Designing an antibody against an SH3 domain-containing protein from Sphaerosporella brunnea

A protein surface that mixes greasy side chains with charged and polar ones poses a chemical problem. A binder gains by shielding the greasy parts from water, but every polar group it buries needs a new partner. The site on this Sphaerosporella brunnea protein is such a surface, and the binder is an antibody Fv, made of a heavy variable domain (VH) and a light one (VL).

The target sequence: MTDLAINTNSLFKASLQRLLAELEFLHANGLVTDEAHATIQQGLARSREKLQIVKFVVTCAFAHTKKGEAELEVAKGQVLEVLDDHNKHWFMGRVRGGDGKVGWAPKNKFRTGE

The starting design: VH: QVQLQHSGGGLEQPGGSLRISCAASGFPVDYYALSWVRQAPGKGLQWVSTIISFFGITHYADSVRGRFTVSRDTSKNMVYLQMNSLRVEDTALYYCVKRAVGFAFWGQGTLVTVSS VL: DIQMTQSPATLSVSPGETVTLSCRASQSIGSILAWYRHKAGQAPMILVSGGSTRASGAPARFSGSGYGTEFTLTITSLQSEDFAVYYCLQTLRYPFTFGQGTKVEVK

The two are predicted to dock like this:
Amino acid sequence: MTDLAINTNSLFKASLQRLLAELEFLHANGLVTDEAHATIQQGLARSREKLQIVKFVVTCAFAHTKKGEAELEVAKGQVLEVLDDHNKHWFMGRVRGGDGKVGWAPKNKFRTGE
Amino acid sequence: QVQLQHSGGGLEQPGGSLRISCAASGFPVDYYALSWVRQAPGKGLQWVSTIISFFGITHYADSVRGRFTVSRDTSKNMVYLQMNSLRVEDTALYYCVKRAVGFAFWGQGTLVTVSS
Amino acid sequence: DIQMTQSPATLSVSPGETVTLSCRASQSIGSILAWYRHKAGQAPMILVSGGSTRASGAPARFSGSGYGTEFTLTITSLQSEDFAVYYCLQTLRYPFTFGQGTKVEVK
């Protein structure tokens, strides 16, 4: 768990998030035409496919009390947006509607879906 | 042609939960910001929440932060608002809004009533 | 947060009149302001974006003006559909905030 703080996909996701937020702001204020906006979005489609940001959602069936800064505190009934599930025992994700913190939560505390 | 079709409203008790939905046609939901705006009886319009891009960048009004979750399902071209820990003051007509130049495209709204 | 204050709260006028509605922001929002007409039983309709740009599909009798903190919407020759509630909205910074509304009603 000590090396969970950085991975390259997280850096690329953050960069693309910032780009898309700026594109939305400029488009919403008329500085990017509807046609240009759609073209740029389509051109980024490969990046969106590669960076599967939310793979699926799971609902907390049993509360999890975090044991370190890298883990999430998750209460029964909360929905986790799963960003990465390659670890055998842990989801990397964020609590939907929470403070936006990305962290680890044990898979055995969740059921599929919302 | 852009269309936004609502579903999922209804009556709930304080402390309860409800999910309302917005089906989009004419555009992919993951390309655009979509917002929820509500109007309580006899009151004005209030912005509730926005979701931006397929990354699910979200923003919330303080009055709903931590209780409401905006989300989308890009395979069904749907936007959702999950409302937990409902309060009487959440009673309102809820609009789904596609952002373009301004809040240009509005659904017809769905009513959520919270009463004991 | 940016507070939006509209005045007057209610305006009683006759069809065909010209009216001016006001919206004040608690801090500068540049030109990032939109105006909406909201008739009961219908979704709000955007009239003006960017402070002064008439929205596609909005009638020519609507015009917006202002920059910074003070904005106005002018409606010339009021029609029957213009008796409604009008809102201004800032979208410069989250949280996005509407004014409390100006009700335009028949005298």

Every structure and every effect on binding here comes from a model's predictions, and none has been measured. Residues are numbered sequentially along each chain, without an antibody numbering scheme.

At the start, the first VH loop lies against target H27, H37, Q41 and R48, and the second covers a helical stretch around target L20. The third reaches target E24 and A28, while VL touches target F25 and N29. Each candidate is built on the best design so far, called the reference, and compared with it.

What happens when VH Y32H puts a smaller, more polar ring in the first loop?

Prediction: The candidate is less likely to bind, by the model. VH Y32 rests against target H27 and H37, and with histidine the complex has no reliable placement. The broader ring may be needed to cover those histidines, though there are no trustworthy new contacts to check.

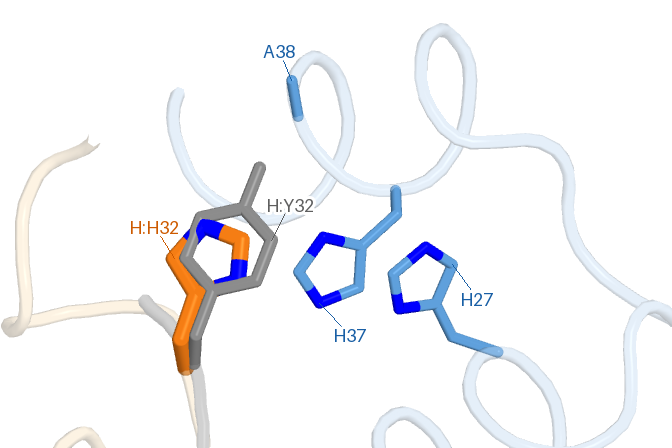
VH Y32H is overlaid on the reference pose near target H27, H37 and A38, with the old side chain gray, the new one orange and target residues blue. Here and below, any dashes link polar atoms that lie close in one sampled model; some don't hold up in repeat predictions, and the text doesn't count them.

How does the design take the longer side chains of VH I57Y/A100M?

Prediction: Binding becomes less likely. VH I57 lies against target Q17, and VH A100 only grazes target H27 and A28. The model cannot settle on an arrangement for the candidate. Crowding is plausible, but either change could be responsible.

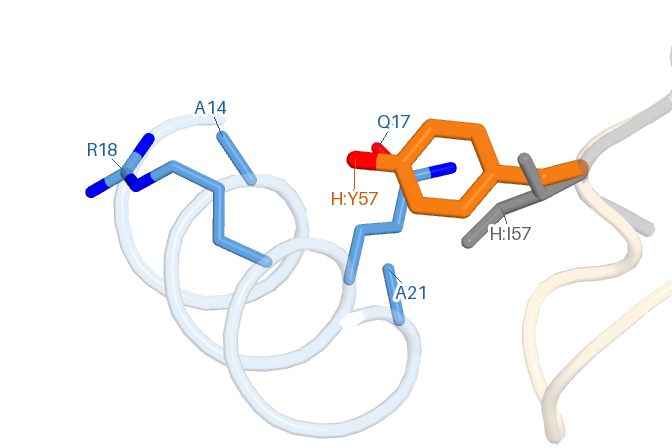
VH I57Y is overlaid on the reference pose beside target A14, Q17, R18 and A21.

What does VH F54L do by trading an aromatic ring for a branched chain?

Prediction: The modelled chance of binding is about the same. Leucine leans on target R48 as phenylalanine does, which suggests that this contact does not require a ring. The reference stays.

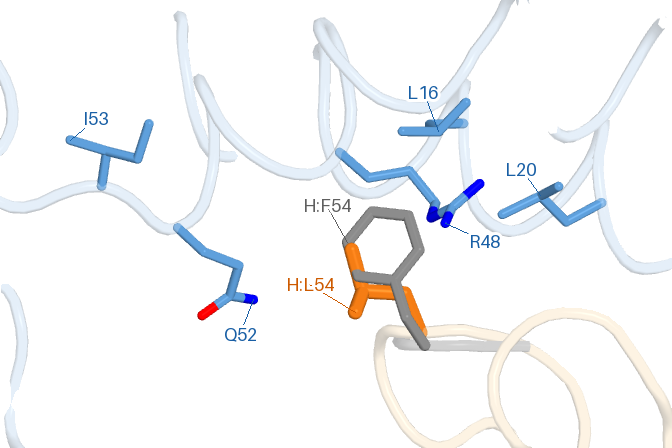
VH F54L is shown with target L16, L20, R48, Q52 and I53.

With the positive target R48 nearby, what comes of VH D30E/F54E?

Prediction: The model finds binding roughly as likely as before. VH D30 brushes target R48 and VH F54 rests on it, but neither glutamate keeps a steady contact. The binder shifts, and VH S53 leaves target L20. Placing acids near an arginine does not guarantee a salt bridge, and the lost contacts do not explain why the result holds level.

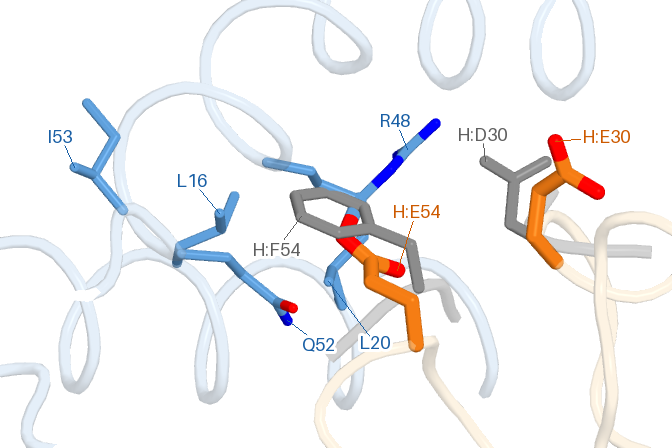
VH D30E/F54E is shown with target L16, L20, R48, Q52 and I53.

How does that glutamate fare in another pairing, VH F54E/I57H?

Prediction: Again the predicted likelihood hardly moves. This time VH E54 lies against target R48 and forms a salt bridge with it. VH H57 gives up isoleucine's contact with target Q17 and just skims target A21. In the shifted pose VH D30 pairs with target K55 but nears the like-charged target D85, and VH F55 leaves target K13. The gains and losses may cancel.

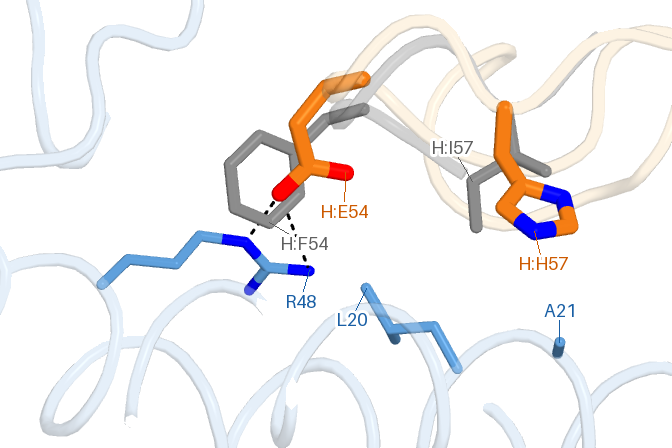
VH F54E/I57H is shown near target L20, A21 and R48, with the old binder overlaid on the new pose.

What follows from adding a hydroxyl to the ring with VH F54Y?

Prediction: The candidate is about as likely to bind as the reference, by the model. Tyrosine keeps target R48, reaches target I53 and K55, and hydrogen bonds to the I53 backbone. The binder moves, bringing VH D30 into a salt bridge with target K55 and VH S75 onto target F56. These added contacts bring no clear predicted benefit, so the starting design remains the reference.

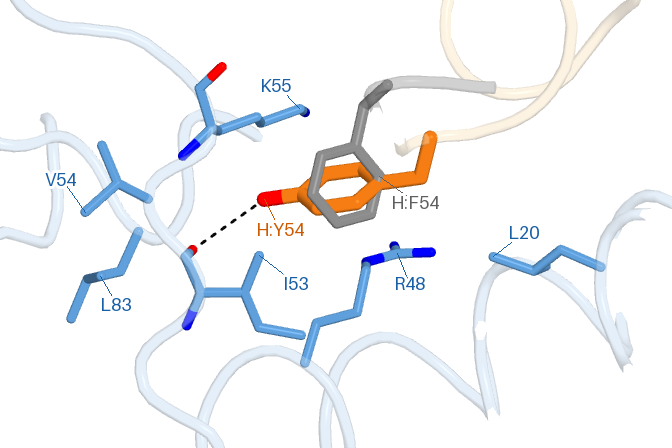
VH F54Y is shown among target L20, R48, I53, V54, K55 and L83, with the old binder overlaid on the new pose.

What is the effect of VH R99L in the third loop?

Prediction: The model rates binding less likely. VH R99 forms a salt bridge with target E24 and lies against target A28, and with leucine no dependable pose emerges. Leucine cannot pair with an acid, so the likely cost is leaving E24 without its partner.

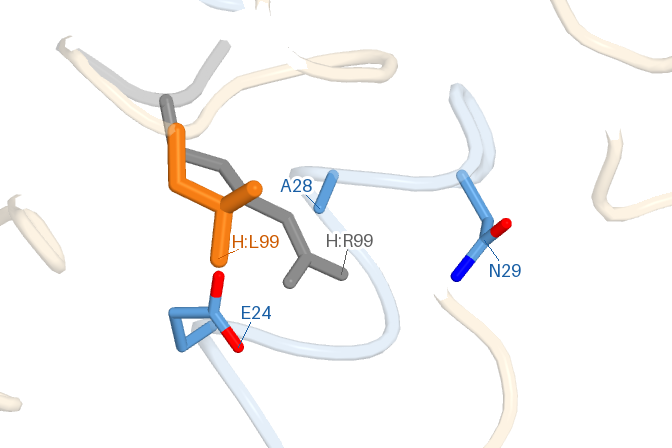
VH R99L is overlaid on the reference pose next to target E24, A28 and N29.

How does VH F55L play out on the helical stretch?

Prediction: This candidate is more likely to bind, by the model, and becomes the reference. VH F55 spans target K13, L16, Q17 and L20. Leucine lets go of K13, keeps the others and adds target R48 and I53, while the pose shifts and VH F54 reaches target L44. The smaller, still greasy side chain may let the loop settle more closely into this patch.

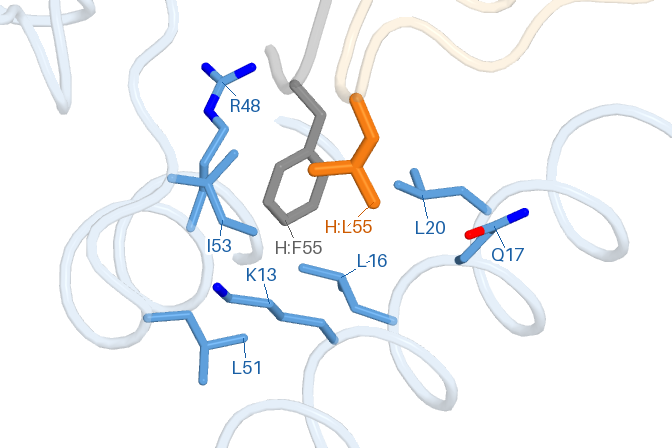
VH F55L is shown with target K13, L16, Q17, L20, R48, L51 and I53.

With that leucine in place, what does VH D30E/F54Y do?

Prediction: The modelled chance of binding rises, and both changes carry forward. In the reference, VH D30 forms salt bridges with target R48 and K55. The longer glutamate keeps K55 and hydrogen bonds to target H86. VH F54 lies on target L20, L44 and R48, with a backbone hydrogen bond to R48, whereas tyrosine lies on target L20, E24 and Q41, more polar company that may suit its hydroxyl.

As the binder shifts, VH L55 gains target A21 and E24 and a backbone hydrogen bond to target Q17. VH Y31 loses its backbone bonds to target H37 and Q41, and VH A33 leaves E24. Neither change can take sole credit, and since both appear in earlier neutral candidates, their value seems to depend on their surroundings.

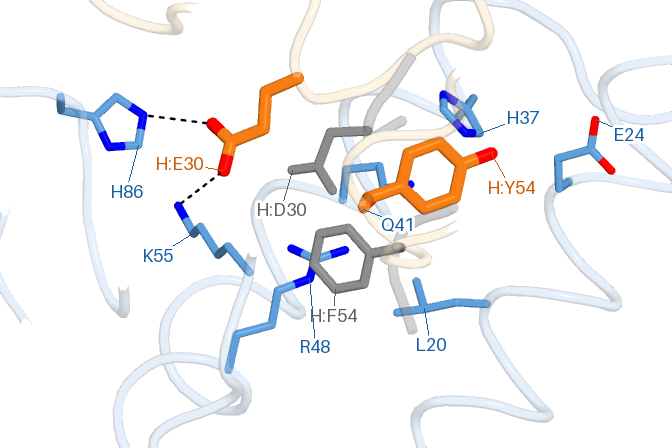
VH D30E/F54Y is shown with target L20, E24, H37, Q41, R48, K55 and H86.

What about placing phenylalanines in the first and third loops with VH Y32F/V101F?

Prediction: The model judges binding more likely, making this the new reference. VH Y32 by now touches only target H27, while phenylalanine also covers target D34, H37 and A38. VH V101 merely brushes target A28, N29 and G30, while its replacement lies against N29 and G30. VH Y31 regains its backbone bond to H37. Closer nonpolar coverage could explain the gain, though the two changes cannot be separated.

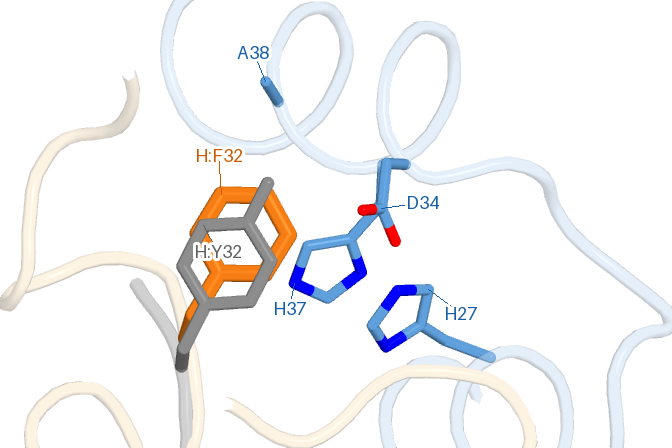
VH Y32F is shown against target H27, D34, H37 and A38.

What happens when VH E30H exchanges an acid for a mostly neutral ring?

Prediction: Binding is far less likely, by the model. VH E30 has a salt bridge with target K55 and a hydrogen bond to target H86, although it sits near the negative target D85. Histidine holds no steady contact, and a new touch between VH Y31 and target A38 does not compensate. The acid's partnerships appear to outweigh the nearby repulsion.

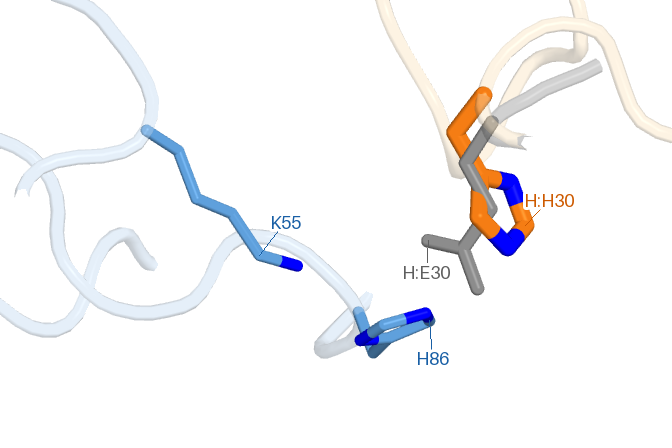
VH E30H is shown near target K55 and H86.

How does the design respond to VH F32Y together with VL I32M?

Prediction: Its predicted chance of binding drops. Tyrosine keeps target H27 and H37 but loses phenylalanine's contacts with target D34 and A38, and VH Y54 comes away from H37. VL M32 touches target N29 just as isoleucine does. The contacts point toward the restored hydroxyl as the problem, but the VL change may contribute.

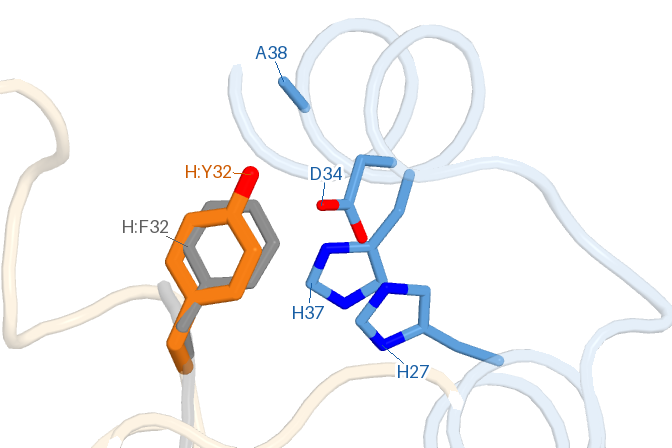
VH F32Y is shown with target H27, D34, H37 and A38.

What results from enlarging the second loop's side chains with VH Y54W/G56A?

Prediction: The candidate is less likely to bind, by the model. Tryptophan keeps tyrosine's contacts with target L20, E24, H37 and Q41 and adds a hydrogen bond to the L20 backbone. Alanine presses on target K55, which glycine only grazes. VH T69 gains target G113, but VH L55 loses its backbone bond to target Q17. The contacts leave the decline unclear, though extra bulk or the loss of glycine's flexibility could strain the loop.

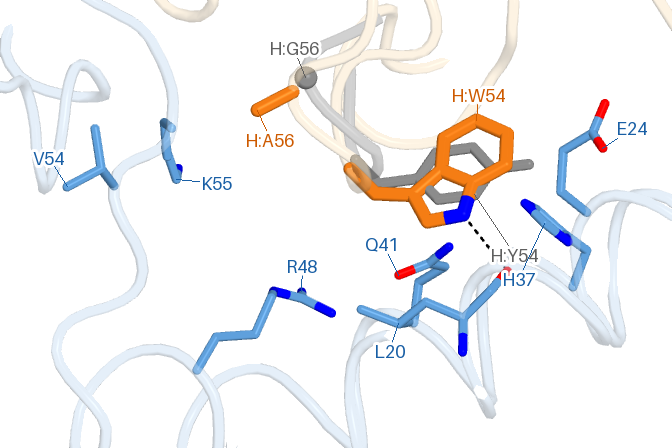
VH Y54W/G56A is shown among target L20, E24, H37, Q41, R48, V54 and K55.

What does VH K98V do at the base of the third loop?

Prediction: Modelled binding becomes much less likely. VH K98 forms a salt bridge with target D34, and with valine the model finds no convincing placement. The charge pair probably anchors this side of the interface, although lysine may also support the loop's shape.

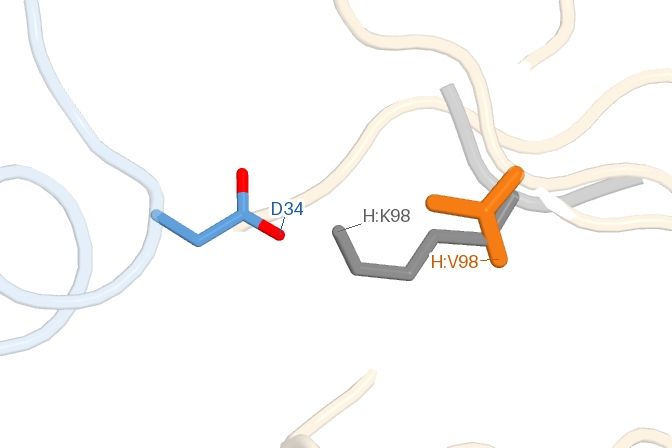
VH K98V is overlaid on the reference pose beside target D34.

How does VH S53P affect the design, given that the serine has no steady target contact?

Prediction: Binding is more likely, by the model, and the proline joins the reference. It only brushes target E24 and Q41. VH Y54 leaves target L20, E24 and H37, VH Y31 gains target A38, and VH R19 meets target R111 despite their like charges. These contacts do not account for the improvement. Proline restricts the backbone and may hold the loop in a useful shape.

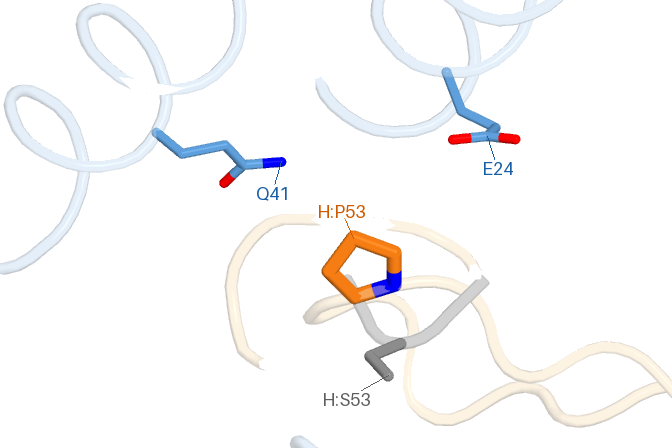
VH S53P is shown near target E24 and Q41.

What comes of a neighbouring proline and a new hydroxyl, VH I52P/A100S?

Prediction: The model gives this candidate a lower chance of binding. VH I52 rests on target E24, a contact that proline loses. VH A100 lightly touches target H27, A28 and D34, and serine hydrogen bonds to D34. Elsewhere, VH I51 leaves target F56, VH R19 leaves target R111, VH S75 meets target H86, and VH D73 nears the like-charged target D85. Adjacent prolines may distort the loop, but neither change is tested alone.

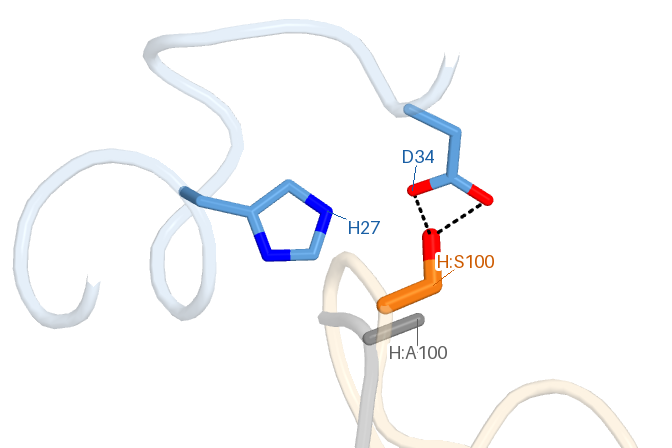
VH A100S is shown beside target H27 and D34.

The best design overall carries VH D30E/Y32F/S53P/F54Y/F55L/V101F and an unchanged VL. By the model it is far more likely to bind than the starting design, and its interface is predicted with confidence.

The final sequence: VH: QVQLQHSGGGLEQPGGSLRISCAASGFPVEYFALSWVRQAPGKGLQWVSTIIPYLGITHYADSVRGRFTVSRDTSKNMVYLQMNSLRVEDTALYYCVKRAFGFAFWGQGTLVTVSS VL: DIQMTQSPATLSVSPGETVTLSCRASQSIGSILAWYRHKAGQAPMILVSGGSTRASGAPARFSGSGYGTEFTLTITSLQSEDFAVYYCLQTLRYPFTFGQGTKVEVK

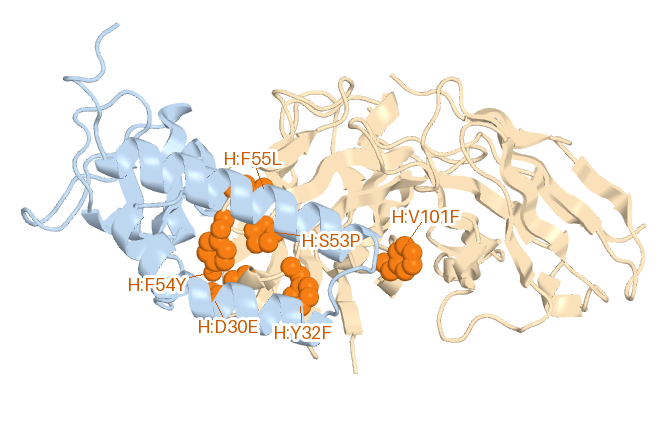
The whole final complex is shown with the target pale blue, the binder pale orange and the side chains that differ from the start as orange spheres.

For this target, the predictions most clearly favor an acid at VH 30, facing target K55 and H86, and a lysine at VH 98, facing target D34. They also favor keeping VH R99, although its early salt bridge with target E24 is not among the final contacts. Leucine is preferred to phenylalanine at VH 55, over target L20 and A21, and proline to serine at VH 53. Phenylalanines at VH 32, over target H27, D34, H37 and A38, and at VH 101, over target N29 and G30, are favored as a pair. VH 54 tolerates several side chains in the starting design and ends as tyrosine against target R48 and K55. The modelled interface also extends into the VH framework, where S71 and R72 meet target F56, D73 pairs with target K107, and T74 bonds to target K55 and D85, though no candidate tests these positions.

The predictions argue against removing the charges at VH 30, 98 and 99 and against histidine at VH 32. With less certainty, since the changes come in pairs, they disfavor a return to tyrosine at VH 32, added bulk at VH 54 and 56 or at VH 57 and 100, and a proline at VH 52 combined with serine at VH 100.